Reading a binder interface one mutation at a time: a minibinder on a glyoxalase-family protein

The target is a protein of the glyoxalase/bleomycin resistance protein/dioxygenase superfamily, which includes metal-dependent enzymes as well as proteins that confer antibiotic resistance. The sequence used here may be a single domain of it.

Target sequence: MKKPSGRDRTVRPHKPIRAVIGVLMSLSPFHLAIPVYDLAATRTFYGEVFGLSEGRSSAQWVDFDFYGHQLVIHEHPKTASQESVHSNPVDGHDVPVPHFGIILEWAQWEALAERLKSFGTEFVIEPYIRFKGQVGEQATMFLFDPCGNALEFKAFKDMSQLFAK

The binder is a minibinder of 79 residues.

Starting design: MARRFRFNRYLGPRLVRQLIRIMRYAAKNNSNDPPATRYVIRQIRGFPLSAEDRAELIRGARKVSSHKLAREVLKELSR

A model of the two together, with the target as the first chain:
């Protein structure tokens, strides 16, 4: 055993791995880059409407701290698909793929929903509760960013249900 | 010299509708939300507004002019 072998007095007590830090130690941040044809408008959306902090930036991209993950908005020319999002609301009948977002703690989800409403957000799926009062009770809301990228934010009343069968 | 393509086509009417919705929400809930207020004022200052868009924004603000945010918007648009 290497513990207090006599060579070195004793194993010094470790500073506790910061428990908040367990997020940093137990999970690596996710990285996602999404295309935007209007960098300035989208920068404002994530930075001001969501209130996210920026990381690095250039003339063509901006990093955001997206709930501890890295979201990059990267300027690209507008696609036919992005043009269609603005002119065909019927396509909203089917949930867009891909979409991305965060599974938030319940209170965080509620606060975000209220914030987005206060910023005049047009939701694809307005904030609502599924399976209310049941196992698997969850909240969801669905929206587009200014460039038609699809976001979904969820919360589970009981987070142990995240991967439940 | 900077080009105006981003202001003229994509964000004009949609931006105006968003700003009006913010003012309506604030009035309906009798709320004072500094981040949303700052956002509204920045958009008005940061984007050129066509005469049509300016008029629509004024009309929307006047409908809820009992609320501080709407009065602040009307003040900005009179500059």
């Amino acid at each position: 055993m290497k513990k207090p072998s006599g060579r070195d007095r004793t194993v010094r007590p470790h500073k506790p791995i910061r428990a908040v830090i367990g997020v940093l130690m137990s999970l690596s941040p996710f990285h996602l880059a999404i295309p935007v044809y209007d960098l300035a408008a989208t920068r404002t959306f994530y930075g001001e409407v969501f209130g996210l902090s920026e990381g690095r930036s250039s003339a063509q991209w901006v990093d955001f701290d997206f709930y501890g993950h890295q979201l990059v908005i990267h300027e690209h020319p507008k696609t036919a698909s992005q043009e269609s999002v603005h002119s065909n609301p019927v396509d909203g009948h089917d949930v867009p793929v891909p979409h991305f977002g965060i599974i938030l703690e319940w209170a965080q989800w509620e606060a975000l929903a209220e914030r987005l409403k206060s910023f005049g957000t047009e939701f694809v799926i307005e904030p609502y509760i599924r399976f209310k009062g049941q196992v698997g009770e969850q909240a969801t809301m669905f929206l587009f960013d200014p460039c038609g990228n699809a976001l979904e934010f969820k919360a589970f009343k009981d987070m142990s249900q995240l991967f439940a069968k | 010299m900077a080009r105006r393509f981003r202001f003229n086509r994509y964000l004009g009417p949609r931006l105006v509708r968003q700003l009006i919705r913010i003012m309506r929400y604030a009035a309906k809930n009798n709320s004072n939300d500094p981040p949303a207020t700052r956002y509204v004022i920045r958009q008005i200052r940061g984007f050129p507004l066509s005469a049509e868009d300016r008029a629509e924004l004024i009309r929307g603000a006047r409908k809820v002019s009992s609320h501080k945010l709407a009065r602040e918007v009307l003040k900005e648009l009179s500059r």

Structures and binding effects alike are computed here; none has been measured in an experiment.

The site mixes greasy and charged surface. At its center is the target's F119, flanked by S118 and G120. To one side, a target helix offers T44, E48 and V49; to the other lie H86 and the acidic E122. In the starting model, the binder's first helix reaches H86 through R14, F119 and G120 through Q18 and I22, and E122 through R21. Its second helix sets P35, A36 and Y39 against F119, while R42 pairs with E48. This design is the first reference. Each variant is compared with the current reference and replaces it only if it is predicted to bind better.

Variant 1. The mutation is R21→Q, in the binder's first helix. The interaction made by this variant is predicted to lose a great deal of strength against the reference, which stays in place. R21 hydrogen-bonds to the backbone of the target's G120 and forms a salt bridge with E122. Q21 still touches G120 but no longer E122, probably because glutamine has no charge to offer the acid. The binder also shifts, and R14 loses its hydrogen bond to H86.

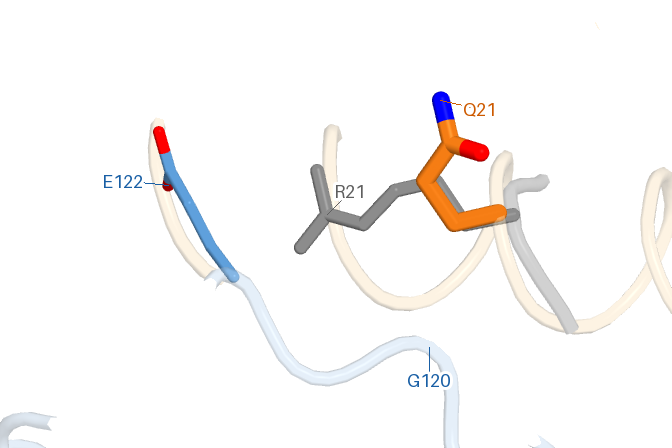
R21→Q beside the target's G120 and E122, with the old side chain in gray, the new one in orange and the target's residues in blue. The close-ups each come from a single predicted structure, whose polar contacts are dashed; only those that persist from model to model count as bonds in the text.

Variant 2. Two mutations arrive together: R6→H in a loop and Y39→S in the second helix. The binder's grip on the target is thereby loosened severely, according to the model, and the reference is kept. R6 only grazes the target's A40, whereas Y39 lies against T44, E48, V49 and F119. Serine is too small to cover that area, a likely reason for the loss, but the pair is not separated here. The variant's placement is too uncertain for its contacts to be read.

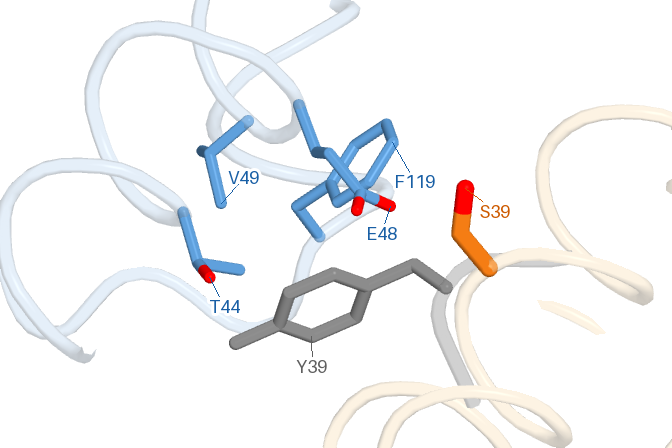
Y39→S near the target's T44, E48, V49 and F119, with the variant laid onto the earlier design's pose.

Variant 3. The mutation is I22→F, in the first helix. Scoring places it far below the reference in predicted binding, so the reference does not change. I22 rests on the target's F119. Phenylalanine is also greasy, so loss of hydrophobic character is not the issue; its larger ring may simply not fit the space isoleucine fills. The model gives no trustworthy position for the variant, so this remains a guess.

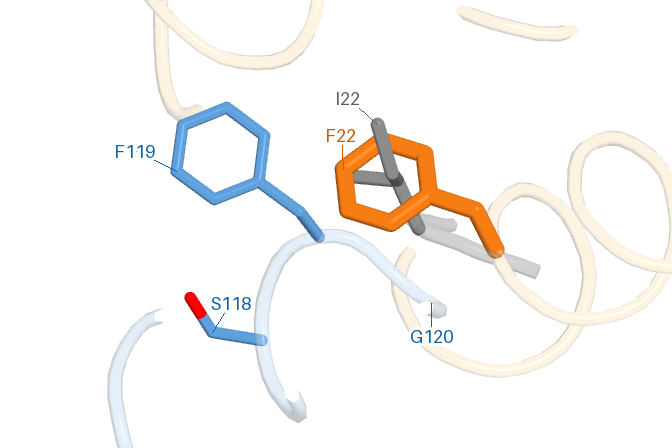
I22→F near the target's S118, F119 and G120.

Variant 4. The mutation is Q18→V, one helical turn before I22. The variant's interaction is predicted to be much weaker than the reference's, and the mutation is dropped. The side chain of Q18 hydrogen-bonds to the backbone of the target's F119 and also touches G120. Valine's side chain cannot form a hydrogen bond, which probably leaves that backbone unsatisfied. Again, the modelled placement is too unsure to show what V18 does instead.

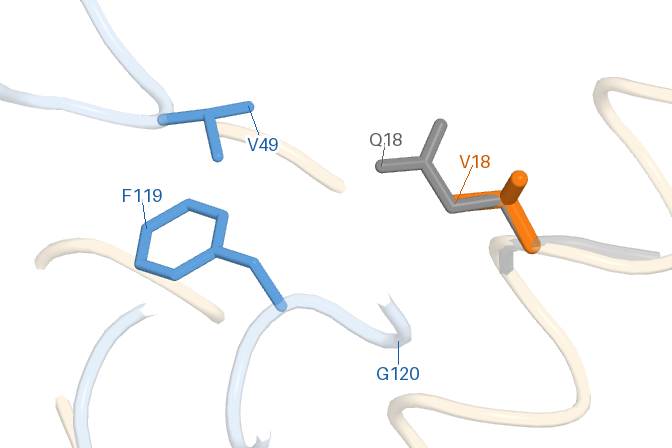
Q18→V near the target's V49, F119 and G120, with the variant laid onto the earlier design's pose.

Variant 5. Y10→E in a loop is combined with A36→P in the second helix. The predicted effect is a tighter grip on the target, and this variant becomes the reference. Neither Y10 nor E10 makes a lasting contact, and residue 36 stays against the target's F119 throughout. The binder shifts: R3 gains backbone hydrogen bonds with S87 and R4 settles on H86, while R14 loses its bond to H86 and D33 its bond to S118. The contacts do not show which mutation deserves the credit.

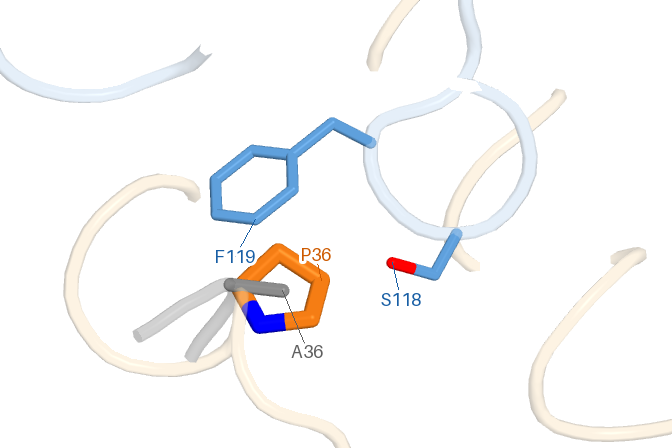
A36→P near the target's S118 and F119.

Variant 6. The mutation is Y39→S, now alone and on the new reference. Scoring puts its expected binding far below the reference, which remains. Y39 still spans the target's T44, E48, V49 and F119, and serine again leaves the model without a dependable placement. Here no second mutation shares the blame: swapping the broad aromatic ring for a tiny polar group is enough for a large predicted loss.

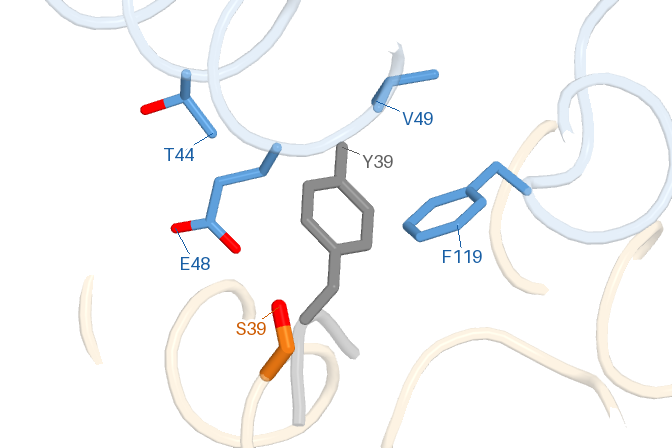
Y39→S near the target's T44, E48, V49 and F119, with the variant laid onto the earlier design's pose.

Variant 7. The mutation is Q43→N, near the end of the second helix. This variant's interaction is predicted to lose much of the reference's strength, and the reference stands. Q43 touches the target's T44 only lightly, and N43, one carbon shorter, does not hold even that. The binder also moves, losing R3's backbone bonds with S87 and a backbone bond between F5 and V85. Shorter reach may contribute, but so slight a contact does not explain so large a drop.

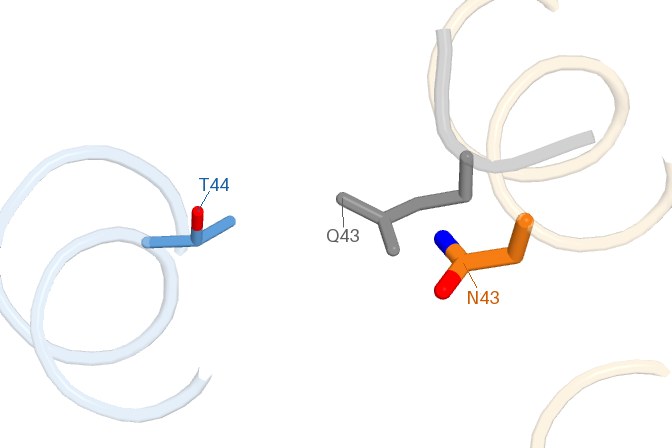
Q43→N near the target's T44.

Variant 8. The mutation is R9→P, in the loop before the first helix. The grip on the target is predicted to loosen, plainly though not drastically, and the reference is retained. R9 forms a salt bridge with the target's E83 and also lies along K78, despite their matching charges. Proline has no charge to pair with E83, a likely part of the cost. The binder shifts as well, and contacts from R3 to S87 and from R4 to H86 disappear.

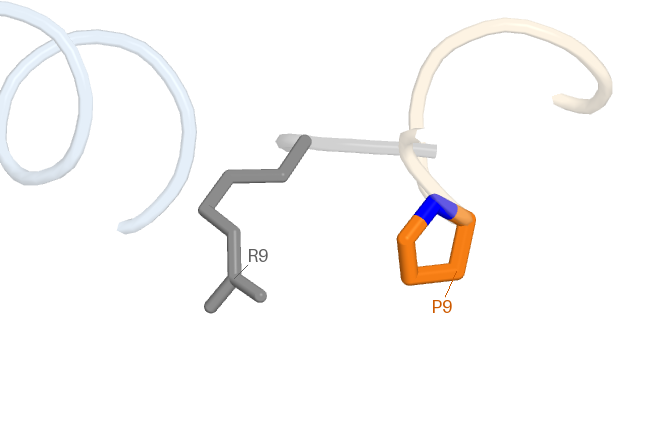
R9→P, with the old binder laid onto the new pose and no target residue close enough to be drawn.

Variant 9. R6→H is paired with R42→N in the second helix. Scoring places the two together about level with the reference in predicted binding, and they are not carried forward. Residue 6 brushes the target's E83 and S84 either way. N42 gives up the salt bridge that R42 makes with E48, and R14 loses a hydrogen bond to the backbone of D145. The contacts do not explain why these losses seem to cost so little.

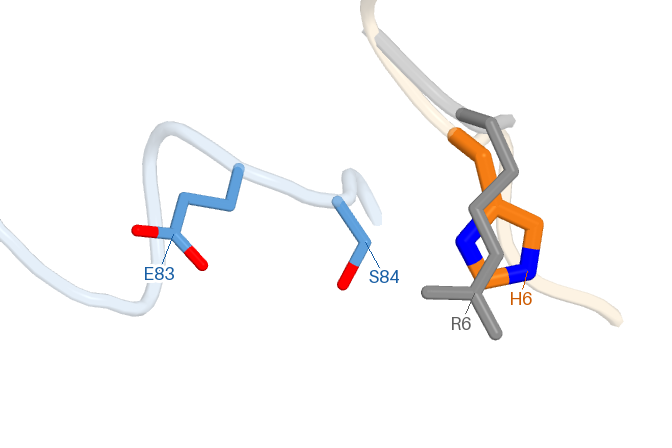
R6→H near the target's E83 and S84.

Variant 10. Two neighbors in the first helix change: R21→M and I22→P. The interaction is predicted to be far weaker than the reference's, so both mutations are discarded. M21 keeps its contact with the target's G120 but not the one with E122, where an uncharged side chain cannot replace arginine's salt bridge. P22 still touches F119. The binder shifts, and contacts made by R3, R4 and F5 are lost. The two mutations cannot be weighed separately.

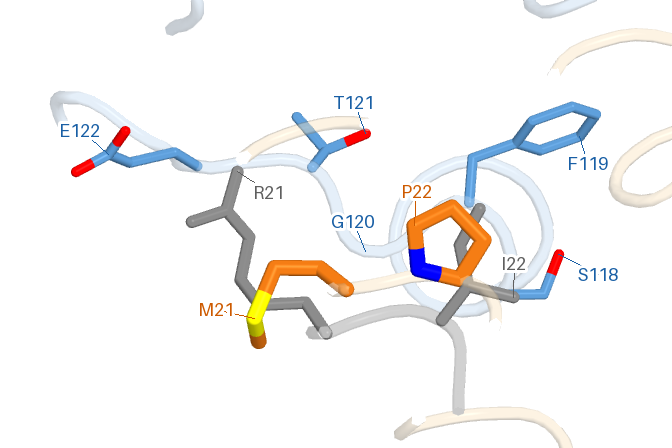
R21→M and I22→P near the target's S118, F119, G120, T121 and E122.

Variant 11. The mutation is L11→N, at the start of the first helix. The grip on the target is predicted to stay about as it was, and the reference is unchanged. L11 lies against the target's D38 and P146; N11, smaller and polar, holds neither. The binder shifts too, and R3 and R4 let go of S87 and H86. On contacts alone one would expect a loss, so the even result goes unexplained.

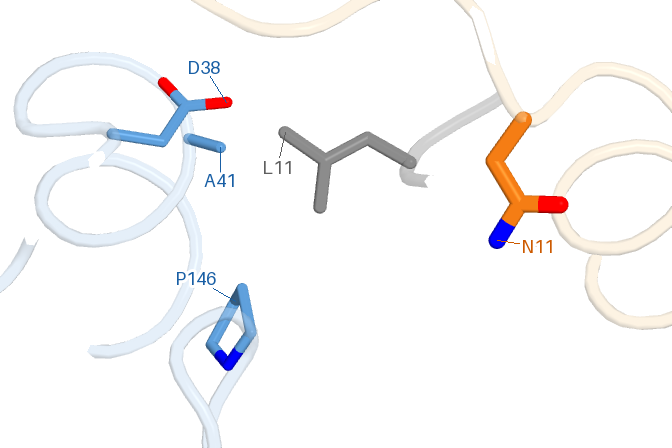
L11→N near the target's D38, A41 and P146.

Variant 12. The mutation is P35→R, in the second helix. Scoring places it above the reference in predicted binding, and it becomes the new reference. P35 only skims the target's F119, while R35 lies more fully against it, probably because the side chain is longer. This comes with drawbacks: R35 sits near R115, which carries the same charge, and R14 loses its hydrogen bond to the backbone of D145.

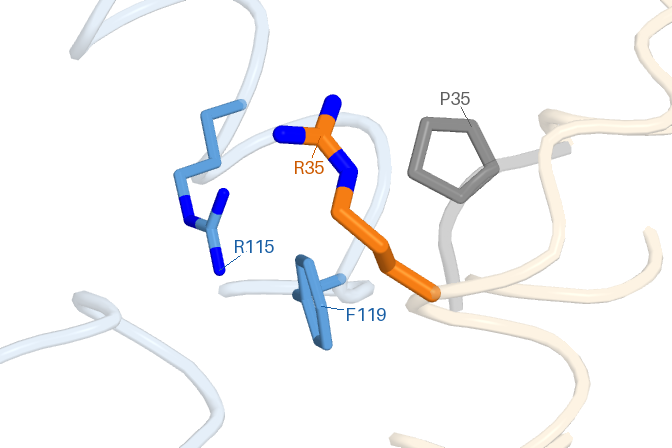
P35→R near the target's R115 and F119.

Variant 13. The mutation is R14→F, in the first helix. The interaction is predicted to gain strength over the reference, and F14 is carried forward. R14 hydrogen-bonds to the backbone of the target's P146; F14 instead lies against F45, D145 and P146, where a greasy ring plausibly suits the phenylalanine and proline. Elsewhere, E10 forms a salt bridge with K78, R9 gains a backbone hydrogen bond to Y37, and L11 reaches Y37. Y25 loses its bond to E114.

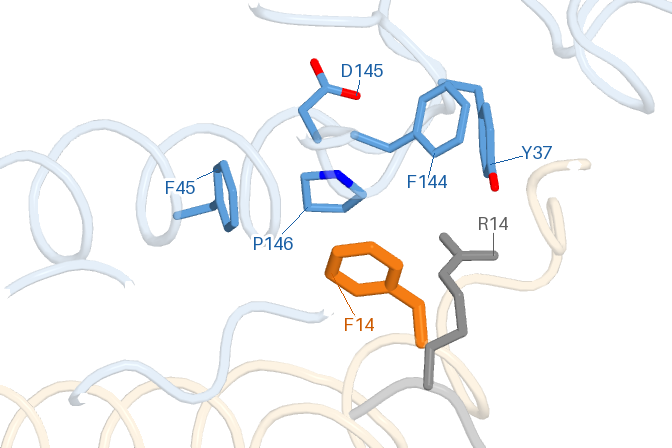
R14→F near the target's Y37, F45, F144, D145 and P146.

Variant 14. R3→Q and F7→L change together in the loop leading to the first helix. The grip is predicted to remain about the same, and the reference stays. R3 touches the target's V85 and H86 faintly, and Q3 does not. F7 lies against F144 and G148, but the smaller, non-aromatic L7 holds neither. R9 also loses its backbone bond to Y37. These contacts appear to add little, though the contacts give no reason why.

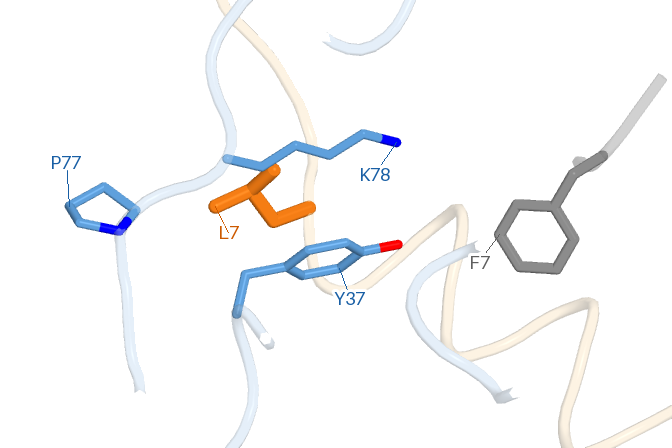
F7→L near the target's Y37, P77 and K78, with the old binder laid onto the new pose.

Variant 15. The mutation is Y39→R. Scoring puts it far below the reference in expected binding, and it is rejected. Y39 now covers the target's T44, F45, E48, V49 and F119. Arginine could in principle pair with E48, but it lacks the aromatic ring that lies across the greasy neighbors, and charge does not seem to make up for that. No firm placement emerges for R39.

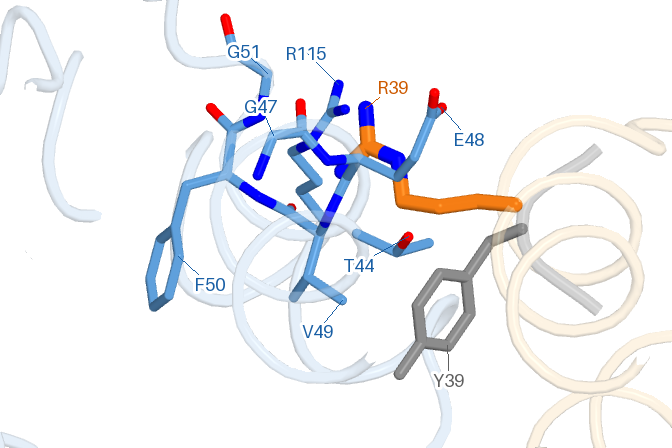
Y39→R near the target's T44, G47, E48, V49, F50, G51 and R115, with the variant laid onto the earlier design's pose.

Variant 16. The mutation is F5→Q, early in the loop. The interaction is predicted to keep roughly the reference's strength, and the mutation is not adopted. F5 lies against the target's F144, while the polar Q5 finds no lasting partner. F7 also loses its contact with G148. The aromatic pairing at F144 looks sensible on paper, yet the model gives it little weight; the contacts do not say why.

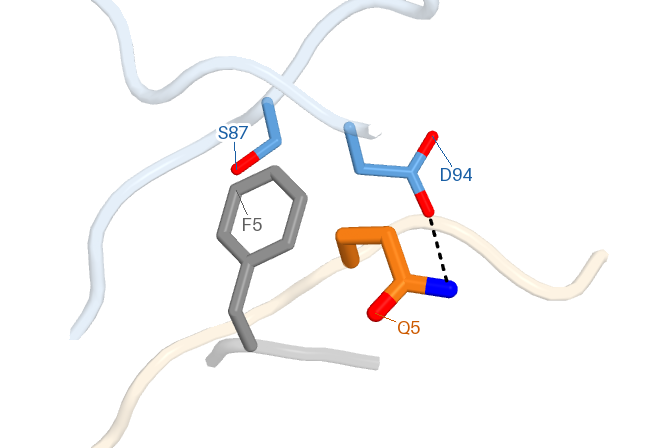
F5→Q near the target's S87 and D94, with the old binder laid onto the new pose.

Variant 17. R3→I is joined by I22→Q. The predicted grip is looser than the reference's, a plain loss, and the reference holds. I3 drops the faint contact with the target's V85 and H86. Q22 still touches F119, but a polar side chain is probably a poorer match for that ring. The binder shifts: F5 and F7 leave F144, while R9 moves onto F144 and G148. The two mutations are not separated.

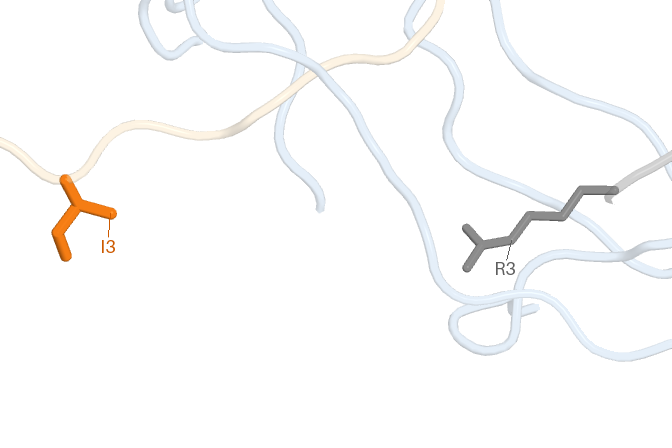
R3→I, with the old binder laid onto the new pose and no target residue close enough to be drawn.

Variant 18. The mutation is E10→Y, which restores the starting residue at this position. Scoring places it far below the reference in predicted binding, and E10 stays. E10 forms a salt bridge with the target's K78, which the uncharged tyrosine cannot do, a likely part of the loss. The binder also shifts: F5 and F7 leave F144, while F5 reaches P77 and F14 reaches H86.

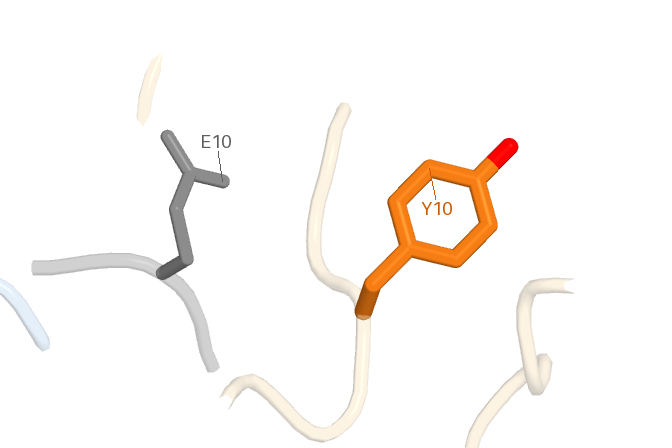
E10→Y, with the old binder laid onto the new pose and no target residue close enough to be drawn.

The best design overall is therefore the one from variant 13, with Y10→E, R14→F, P35→R and A36→P. Its binding is predicted to be far stronger than that of the starting design.

Final design: MARRFRFNRELGPFLVRQLIRIMRYAAKNNSNDPRPTRYVIRQIRGFPLSAEDRAELIRGARKVSSHKLAREVLKELSR

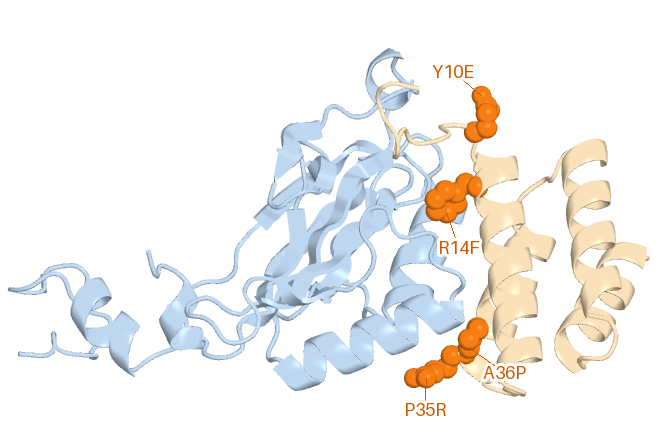
The whole final complex, with the target in pale blue, the binder in pale orange and the side chains that differ from the start as orange spheres.

What does this target want from a binder? The predictions favor a greasy, aromatic core with well-placed polar and charged groups around it. Position 39 needs a broad aromatic side chain against T44, F45, E48, V49 and F119; both a small polar residue and a long charged one fail there. Position 22 favors isoleucine on F119. The larger phenylalanine is predicted to do badly, while proline and glutamine appear only in weaker pairs, so their own effects stay uncertain.

Around that core, position 18 calls for a side chain that can hydrogen-bond to the backbone of F119, and position 21 favors a positive charge near E122. Position 10 favors an acid facing K78, at least once F14 and R35 are in place. Position 9 favors arginine over proline, and position 43 glutamine over the shorter asparagine, though the contacts only partly explain the latter. An aromatic residue at 14, against F45 and P146, and a long side chain at 35, over F119, are each predicted to help. P36 arrived with E10, so its own share is unknown.

Other positions look more forgiving. F5 and L11 each accept a polar replacement with little predicted change, as do the pairs R3 with F7 and R6 with R42, at least in the designs where they were tried. A visible contact, then, is not always an important one. The predictions favor leaving Y39, Q18, I22 and R21 alone, avoiding uncharged residues opposite E122 and K78, and looking for further gains where the binder touches the target only lightly.